Scientist: The site on our target, small ribosomal subunit protein bS16 from Bdellovibrionota, mixes charged side chains with hydrophobic ones across strands and loops. How does an antibody cover the greasy parts while satisfying the polar groups between them?

The target sequence is MAVSIRLSRQGAKKHPQYLIVAVDSQSKRDGEYLEKLGHYYPKAKTQAEKIEINAEALKAWQAKGAQLSQTVGQLVKTLAK

The starting antibody Fv is VH: QVQLQESGPGLVKPSETLSLTCTVSGSSVDDYSWHWVRQPPGKGLEGLGVIGVVGNAYYNSALMSRVTISKDNSKSQVSLKMSSLTAADTAVYYCARFNKDEGMDVWGQGTTVTVSS VL: DIQMTQSPSSLSASLGDRVTISCSASQGTFRFLNWYQQKPDGTVKLLIYYARNLHSGVPSRFSGSGSGTDYTLTISSLQPEDIATYYCQQDQRAPVTFGGGTKLEIK

Modelled complex:
Amino acid sequence: MAVSIRLSRQGAKKHPQYLIVAVDSQSKRDGEYLEKLGHYYPKAKTQAEKIEINAEALKAWQAKGAQLSQTVGQLVKTLAK
Amino acid sequence: QVQLQESGPGLVKPSETLSLTCTVSGSSVDDYSWHWVRQPPGKGLEGLGVIGVVGNAYYNSALMSRVTISKDNSKSQVSLKMSSLTAADTAVYYCARFNKDEGMDVWGQGTTVTVSS
Amino acid sequence: DIQMTQSPSSLSASLGDRVTISCSASQGTFRFLNWYQQKPDGTVKLLIYYARNLHSGVPSRFSGSGSGTDYTLTISSLQPEDIATYYCQQDQRAPVTFGGGTKLEIK
């Protein structure tokens, strides 16, 4: 099973809020998640509220060959600073 | 108003296959994930598995060889099949709508299944 | 699978008491934790989602707290209709799993 790490839109309303999830790469869009890894609230006031990622789980999925979406890859680079 | 109703046999013999149906009104089956959860007498809730919006399913690891969850939007139904029944499978069986932002926000009233010779 | 442990398994309290119920996970769930109420007739309802958020229609005397592996459900002033069994449940990793439940009775 190929796994990708990507954003999943949270809620029904206009404010962009996302879960960061591990999903089967062969699932159609909006497939059921394997694991919720964190959140991304791009409109939050502070960096601590804006993004949180379970770094241990992310590392474990990458070690199994999981691929980060372009957007998640950029977010992870931002946190490494 | 969303309502869920479980239905199926009340008494089933060991080694047979259980088939349960959850009939959904007031919600599209294709807009949410759906769980089956059971509760043996005097015990707690145990998740059996989930079927997602696009039809992918994930199961309780201890039961995954015996459990299949499916859905049929045209009938507004979510179904559970469980093979190779034993007395340990005696329980109340619930279906629940899962909202990934809020958890299991709507539950059925449950249906009792007894596995007995 | 993530194991969930609740304590106590049962509890008796007086009307008006502040009641707390604990839930511990075998690994951190990042607040992806929900609380449910099961009435004696078997009816199950969502109380709290994402550790701290009150589900629509739930009385404000219910609250949730915690992070990491340790979470708490609090009833600020126990009412007669709160006789029930309470379950925590993680939805961080498939498959979702429940705690063993806490049966609440009124003295």

Colleague: We can follow that round by round, comparing each variant with the parent sequence, the best design so far. All structures and binding effects here are computed rather than measured, and may be mistaken. HC and LC mark the antibody's heavy and light chains, each numbered sequentially; residues without a chain label belong to the target.

Scientist: HC Gly52, in CDR-H2, only grazes the target's Glu32. What does HC Gly52Pro do?

Colleague: The calculation is indifferent, so glycine stays. Proline rests against Glu32, but HC Asn56 loses its hold on Gly31 and Glu32, which may cancel the gain.

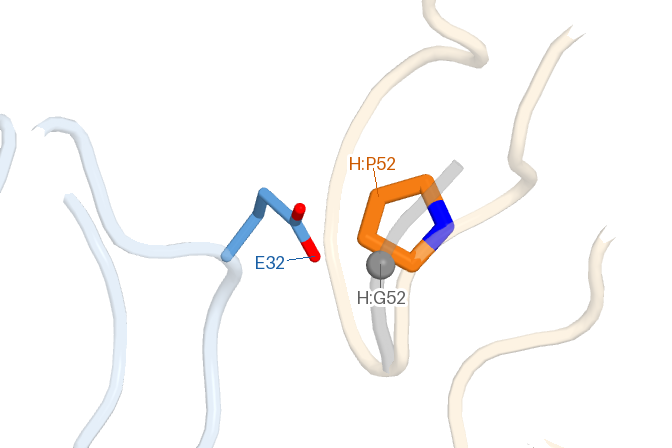
HC Gly52Pro is shown beside target Glu32, with the old side chain gray, the new one orange and target residues blue. In every panel, a dashed line is a polar contact in that particular model; a bond that most other predictions lack is treated as absent in the text.

Scientist: LC Gln92, in CDR-L3, lies against Glu35 and hydrogen-bonds to it and to the Lys36 backbone. How does LC Gln92Ser fare?

Colleague: It is favored by the calculation and joins the parent sequence. Serine keeps only the backbone-to-backbone bond with Lys36. The contacts don't explain the gain, though they suggest that the main chain matters most here.

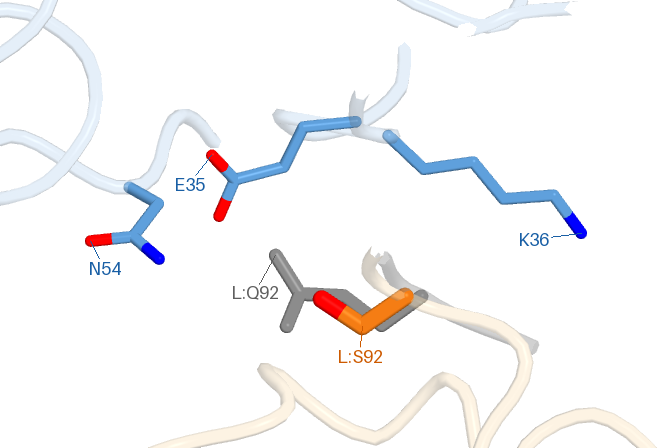
LC Gln92Ser is shown with target Glu35, Lys36 and Asn54.

Scientist: In CDR-H3, HC Lys100 touches Leu19 and hydrogen-bonds to Ser8, to the Arg9 backbone and, through its own backbone, to Lys36. What about HC Lys100Ile?

Colleague: The calculation favors it, and it is carried forward. Isoleucine keeps the Lys36 bond and nestles among Leu19, Gly31 and Tyr33, while HC contacts around Glu32 rearrange. A branched hydrocarbon probably suits this largely nonpolar patch better than a charge that is costly to bury.

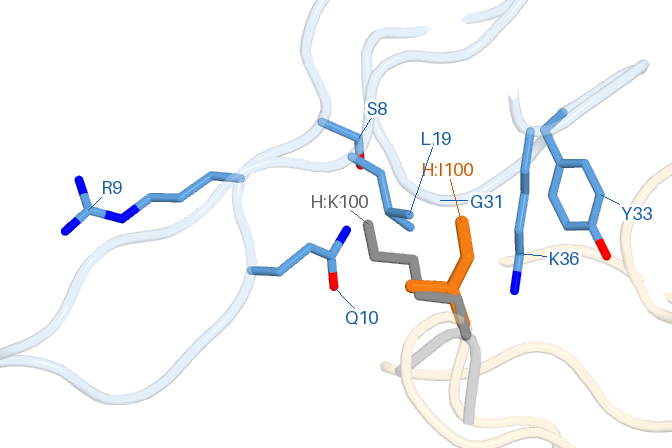
HC Lys100Ile is shown among target Ser8, Arg9, Leu19, Gly31, Tyr33 and Lys36.

Scientist: HC Val54, in CDR-H2, now leans on Glu32. What happens with HC Val54Ser?

Colleague: The prediction hardly moves, and valine stays. Serine hydrogen-bonds to Ser27 and Glu32, but such bonds may only replace ones made with water.

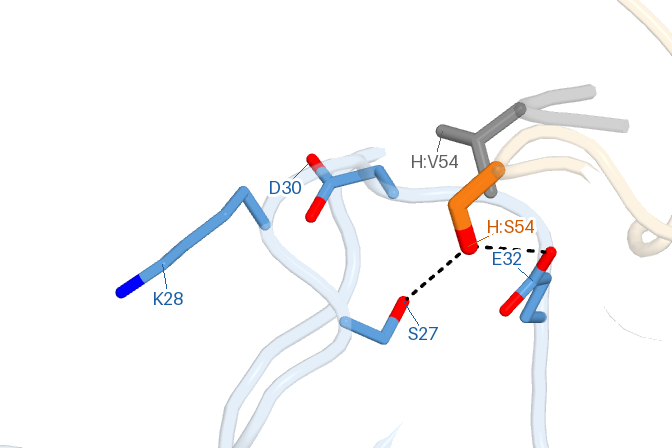
HC Val54Ser is shown near target Ser27, Lys28 and Glu32.

Scientist: HC Tyr58, in the same loop, just brushes Glu32. And HC Tyr58His?

Colleague: It is neither favored nor disfavored, and is not kept. Histidine also only brushes Glu32, so neither ring seems to contribute much in this pose.

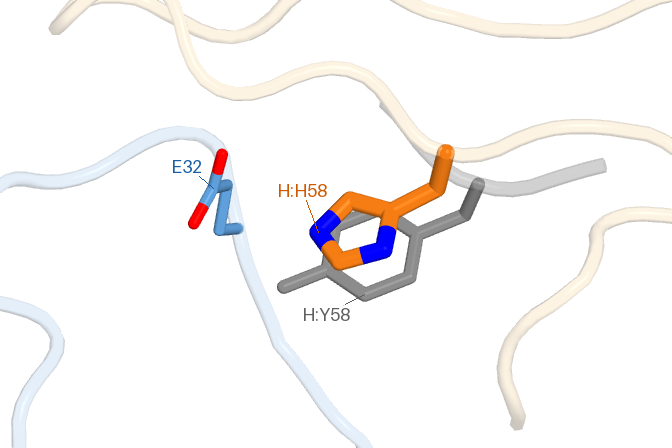
HC Tyr58His is shown beside target Glu32.

Scientist: What if HC Val54Tyr replaces the valine resting on Glu32 with an aromatic ring?

Colleague: The result is level with the parent sequence, which stands. Tyrosine lies against Lys28, while the HC Val53 backbone loses its bond to Glu32, plausibly an even trade.

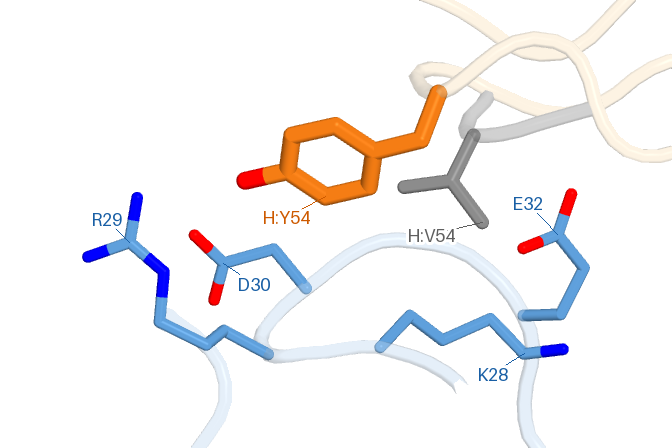
HC Val54Tyr is shown with target Lys28, Arg29 and Glu32.

Scientist: This round combines HC Val54Arg/HC Ile100Ser/LC Asp91Ile. The valine touches Glu32, the isoleucine sits among Leu19, Gly31 and Tyr33, and the CDR-L3 aspartate forms a salt bridge with Lys36. What follows?

Colleague: The set is disfavored by the calculation and dropped. Arginine scarcely reaches Lys28 and Glu32. The other positions keep their backbone bonds, but the hydrophobic contacts and salt bridge disappear. Either loss could matter, and the edits cannot be separated.

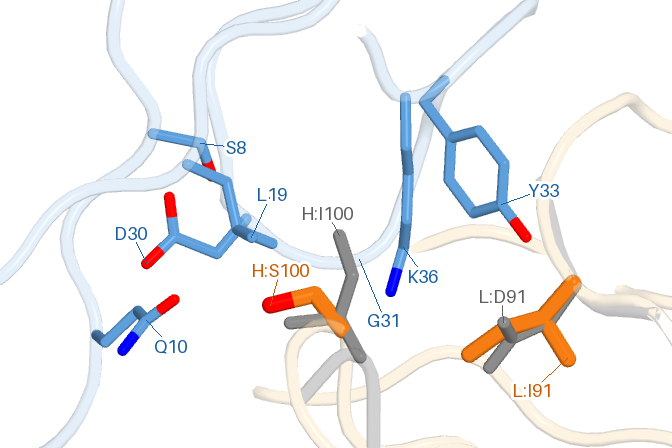
HC Ile100Ser/LC Asp91Ile is shown with target Leu19, Gly31, Tyr33 and Lys36.

Scientist: LC Phe32, in CDR-L1, covers Leu19, Lys36, Gly38 and His39. How does LC Phe32Thr come out?

Colleague: The calculation strongly disfavors it, so phenylalanine remains. Threonine reaches only Lys36, and LC Tyr50 loses its bond to Glu52, although some HC contacts appear. A broad ring probably spans these strands, over the space a glycine leaves, as a short side chain cannot.

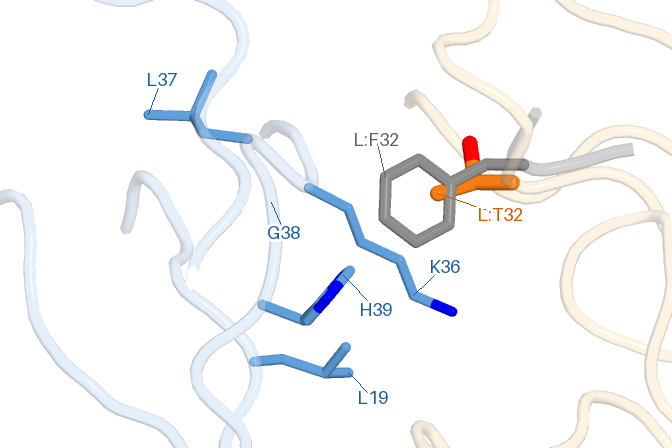
LC Phe32Thr is shown against target Leu19, Lys36, Gly38 and His39.

Scientist: Consider HC Val53Pro/HC Val54Ser/HC Asp101His. The first valine bonds to Glu32 through its backbone, the second touches Glu32, and the CDR-H3 aspartate rests on Gln10.

Colleague: Together they are favored by the calculation, and all enter the parent sequence. Proline fits against Arg29, Gly31 and Glu32. Serine bonds to the Lys28 and Arg29 backbones, and its own backbone bonds to Glu32. Histidine contacts Arg9, Gln10, His15 and Leu19 and bonds to the Gln10 backbone, while HC Asp31 gains a salt bridge with Arg29. Both CDRs seem to fit the target's loops more closely, but no single edit can take the credit; serine alone makes no difference in the earlier round.

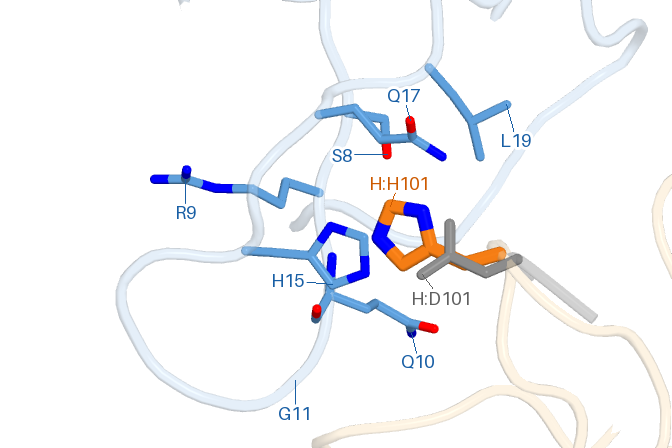
HC Asp101His is shown among target Arg9, Gln10, His15 and Leu19.

Scientist: In CDR-L3, LC Arg93 touches Glu35, LC Ala94 touches Leu34 and pairs with its backbone, and LC Val96 skims Tyr33. What of LC Arg93Lys/LC Ala94Gln/LC Val96Phe?

Colleague: The calculation shows no real preference, so none is kept. Lysine and glutamine preserve the old contacts, and phenylalanine settles against Tyr33. That gain may be offset by the lysine's approach to the like-charged Lys64 and by lost contacts with Glu32, His39 and Glu52.

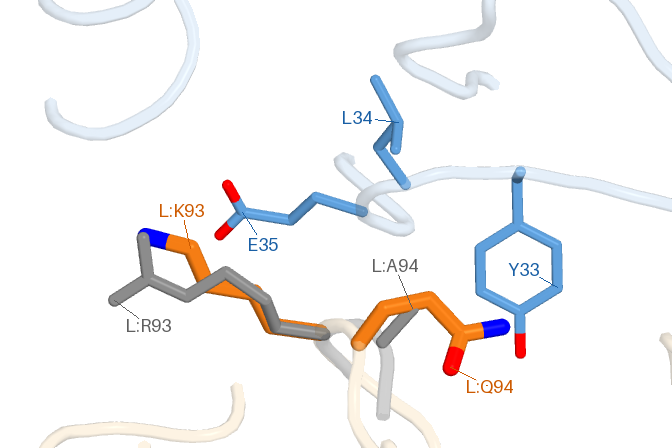
LC Arg93Lys/LC Ala94Gln is shown along target Tyr33, Leu34 and Glu35.

Scientist: LC Phe30, in CDR-L1, lies over Leu37, Gly38, Ile53 and Asn54. What does LC Phe30Ser do?

Colleague: It comes out about even, and the parent sequence holds. Serine exchanges the ring's contacts for a hydrogen bond to Asn54. Apparently a residue can touch a broad surface without being essential.

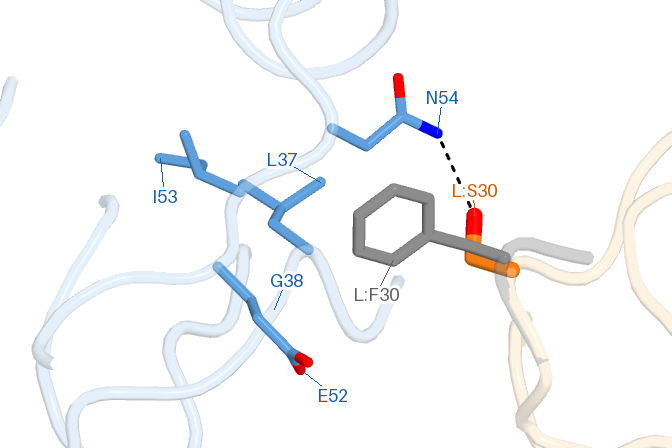
LC Phe30Ser is shown with target Leu37, Gly38, Ile53 and Asn54.

Scientist: Now take HC Pro53Ser/HC His101Glu/LC Asp91Tyr. The proline meets Arg29, Gly31 and Glu32, the histidine meets Arg9, Gln10, His15 and Leu19, and the aspartate pairs with Lys36.

Colleague: That combination is heavily disfavored by the calculation and discarded. No reliable bound arrangement emerges, so the new contacts are unknown. Disturbing three CDRs at once may remove too much support, but the blame cannot be divided.

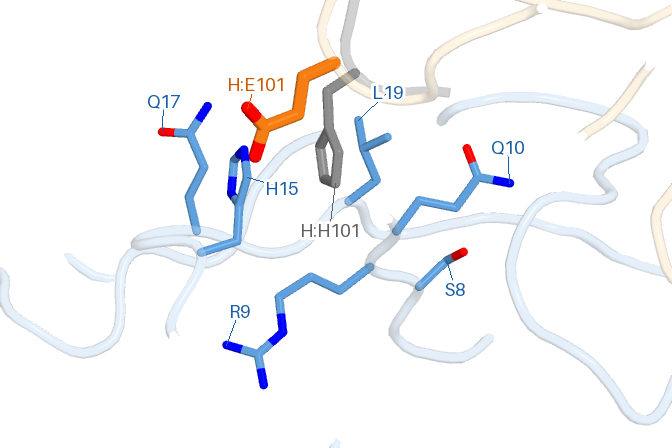
HC His101Glu, with the variant laid onto the parent sequence's pose, is shown near target Arg9, Gln10, His15 and Leu19.

Scientist: LC Ala94 sits against Leu34, their backbones hydrogen-bonded. How about LC Ala94Met?

Colleague: Little changes in the prediction, and alanine stays. Methionine touches Tyr33 instead of Leu34 but keeps the backbone bond, which may be what counts.

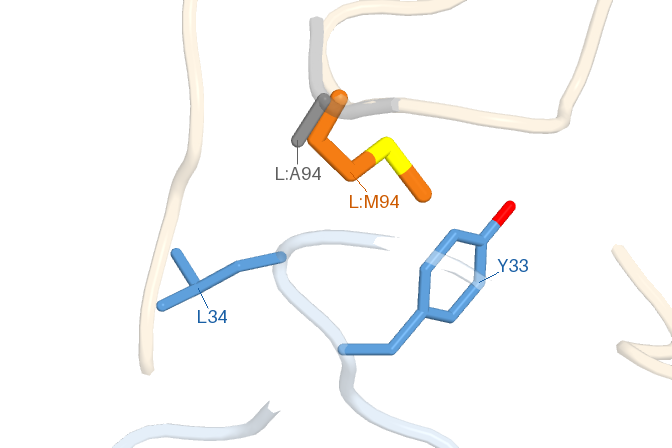
LC Ala94Met is shown beside target Tyr33 and Leu34.

Scientist: HC Ser54 bonds to Glu32 and the backbones of Lys28 and Arg29. What is the verdict on HC Ser54Tyr?

Colleague: It is disfavored by the calculation, so serine remains. Tyrosine rests on Lys28 and keeps the Glu32 bond but loses those to the target backbone, and HC Asp31 and HC Ile100 lose contact with Gln10. Since serine and tyrosine both match valine earlier, serine's advantage probably depends on the remodelled surroundings, perhaps HC Pro53.

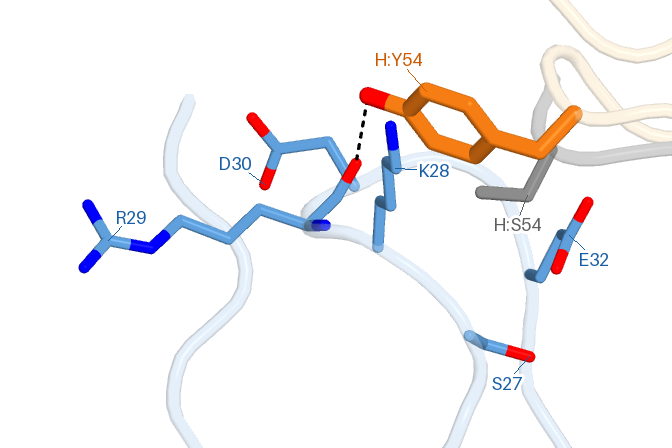
HC Ser54Tyr is shown with target Lys28, Arg29 and Glu32.

Scientist: Back at the alanine against Leu34, what does LC Ala94Gln do alone?

Colleague: The calculation treats it as a tie, and it is left out. Glutamine keeps the Leu34 contacts, including the backbone bond, and adds Tyr33. This too suggests that the side chain matters little here.

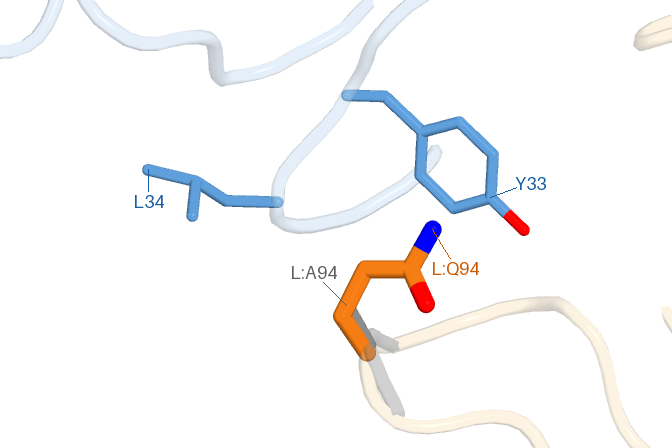
LC Ala94Gln is shown beside target Tyr33 and Leu34.

Scientist: LC Phe30Tyr adds a hydroxyl to the ring covering Leu37, Gly38, Ile53 and Asn54. Does that register?

Colleague: Not appreciably, so phenylalanine stays. Tyrosine touches Ile53 and Asn54 and bonds to the Ile53 backbone, but leaves Leu37 and Gly38. With serine also tolerated, this position looks permissive.

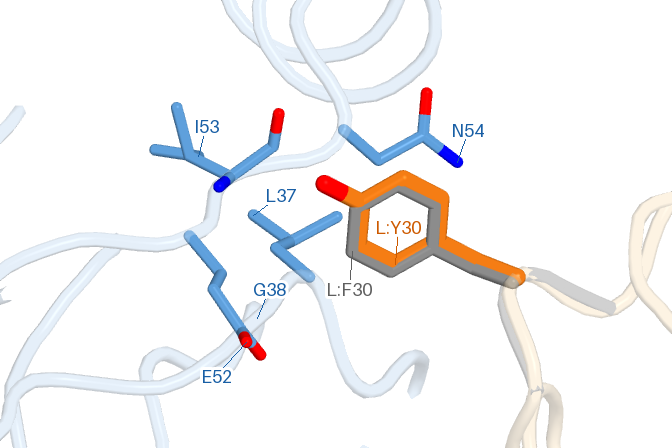
LC Phe30Tyr is shown with target Leu37, Gly38, Ile53 and Asn54.

Scientist: The backbone of HC Gly55, in CDR-H2, bonds to Glu32. What comes of HC Gly55Val?

Colleague: The predicted effect is neutral, and glycine is retained. Valine loses the bond and hardly meets Glu32, perhaps at little cost because neighboring residues still hold that glutamate.

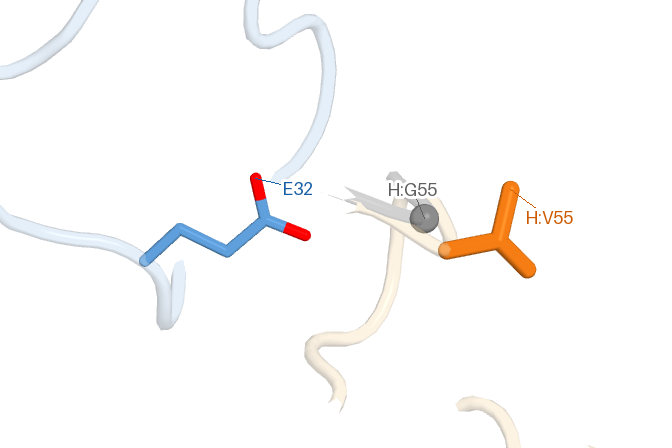
HC Gly55Val is shown near target Glu32.

Scientist: HC Asp30, in CDR-H1, bonds to Arg29 through its backbone, HC Asn99 in CDR-H3 grazes Gln10, and LC Ser92 pairs with the Lys36 backbone. And HC Asp30Glu/HC Asn99Leu/LC Ser92Val?

Colleague: The calculation leans neither way, leaving the parent sequence unchanged. Glutamate forms a salt bridge with Arg29, leucine finds no lasting contact, and valine keeps the backbone pairing. Losses elsewhere at Gln10 and His39 may balance the new bridge.

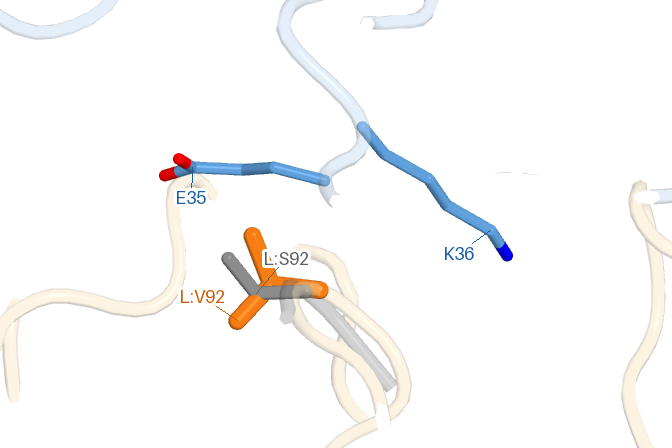
LC Ser92Val is shown with target Glu35 and Lys36.

Scientist: Which design comes out best overall?

Colleague: The one carrying HC Val53Pro/HC Val54Ser/HC Lys100Ile/HC Asp101His/LC Gln92Ser. The calculation strongly favors it over the start, and its interface is predicted with confidence.

Its sequence is VH: QVQLQESGPGLVKPSETLSLTCTVSGSSVDDYSWHWVRQPPGKGLEGLGVIGPSGNAYYNSALMSRVTISKDNSKSQVSLKMSSLTAADTAVYYCARFNIHEGMDVWGQGTTVTVSS VL: DIQMTQSPSSLSASLGDRVTISCSASQGTFRFLNWYQQKPDGTVKLLIYYARNLHSGVPSRFSGSGSGTDYTLTISSLQPEDIATYYCQQDSRAPVTFGGGTKLEIK

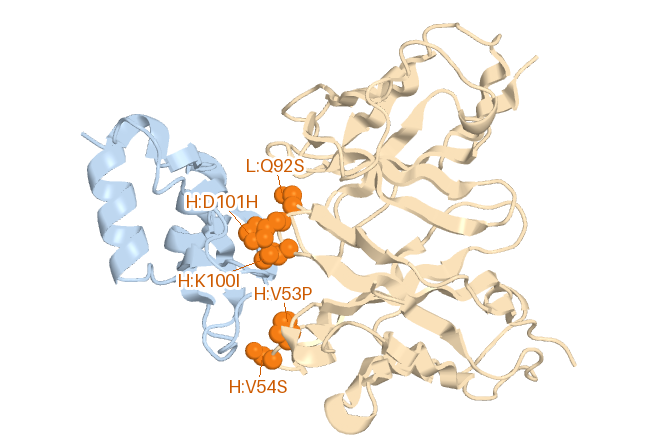
The whole final complex is shown with the target pale blue, the binder pale orange and the side chains that differ from the start as orange spheres.

Scientist: So what does this target want from a binder?

Colleague: The predictions favor hydrophobic cover around Leu19: a branched aliphatic side chain at HC position 100, reaching Gly31 and Tyr33, and a broad ring at LC position 32, lying over Lys36, Gly38 and His39. Beside them, CDR-L3 pairs with the backbone of Leu34 and Lys36, with serine preferred to glutamine at LC position 92. Against the target's loops, HC Pro53, HC Ser54 and HC His101 are favored as a group, and in that setting the small hydrogen-bonding serine is preferred to tyrosine.

The predictions argue against shrinking LC Phe32 to threonine or returning lysine to HC position 100. Keeping the salt bridge from LC Asp91 to Lys36 looks prudent, although both disfavored variants that replace the aspartate also carry other edits. LC positions 30 and 94 accept varied side chains, and new contacts there bring no clear gain in predicted binding.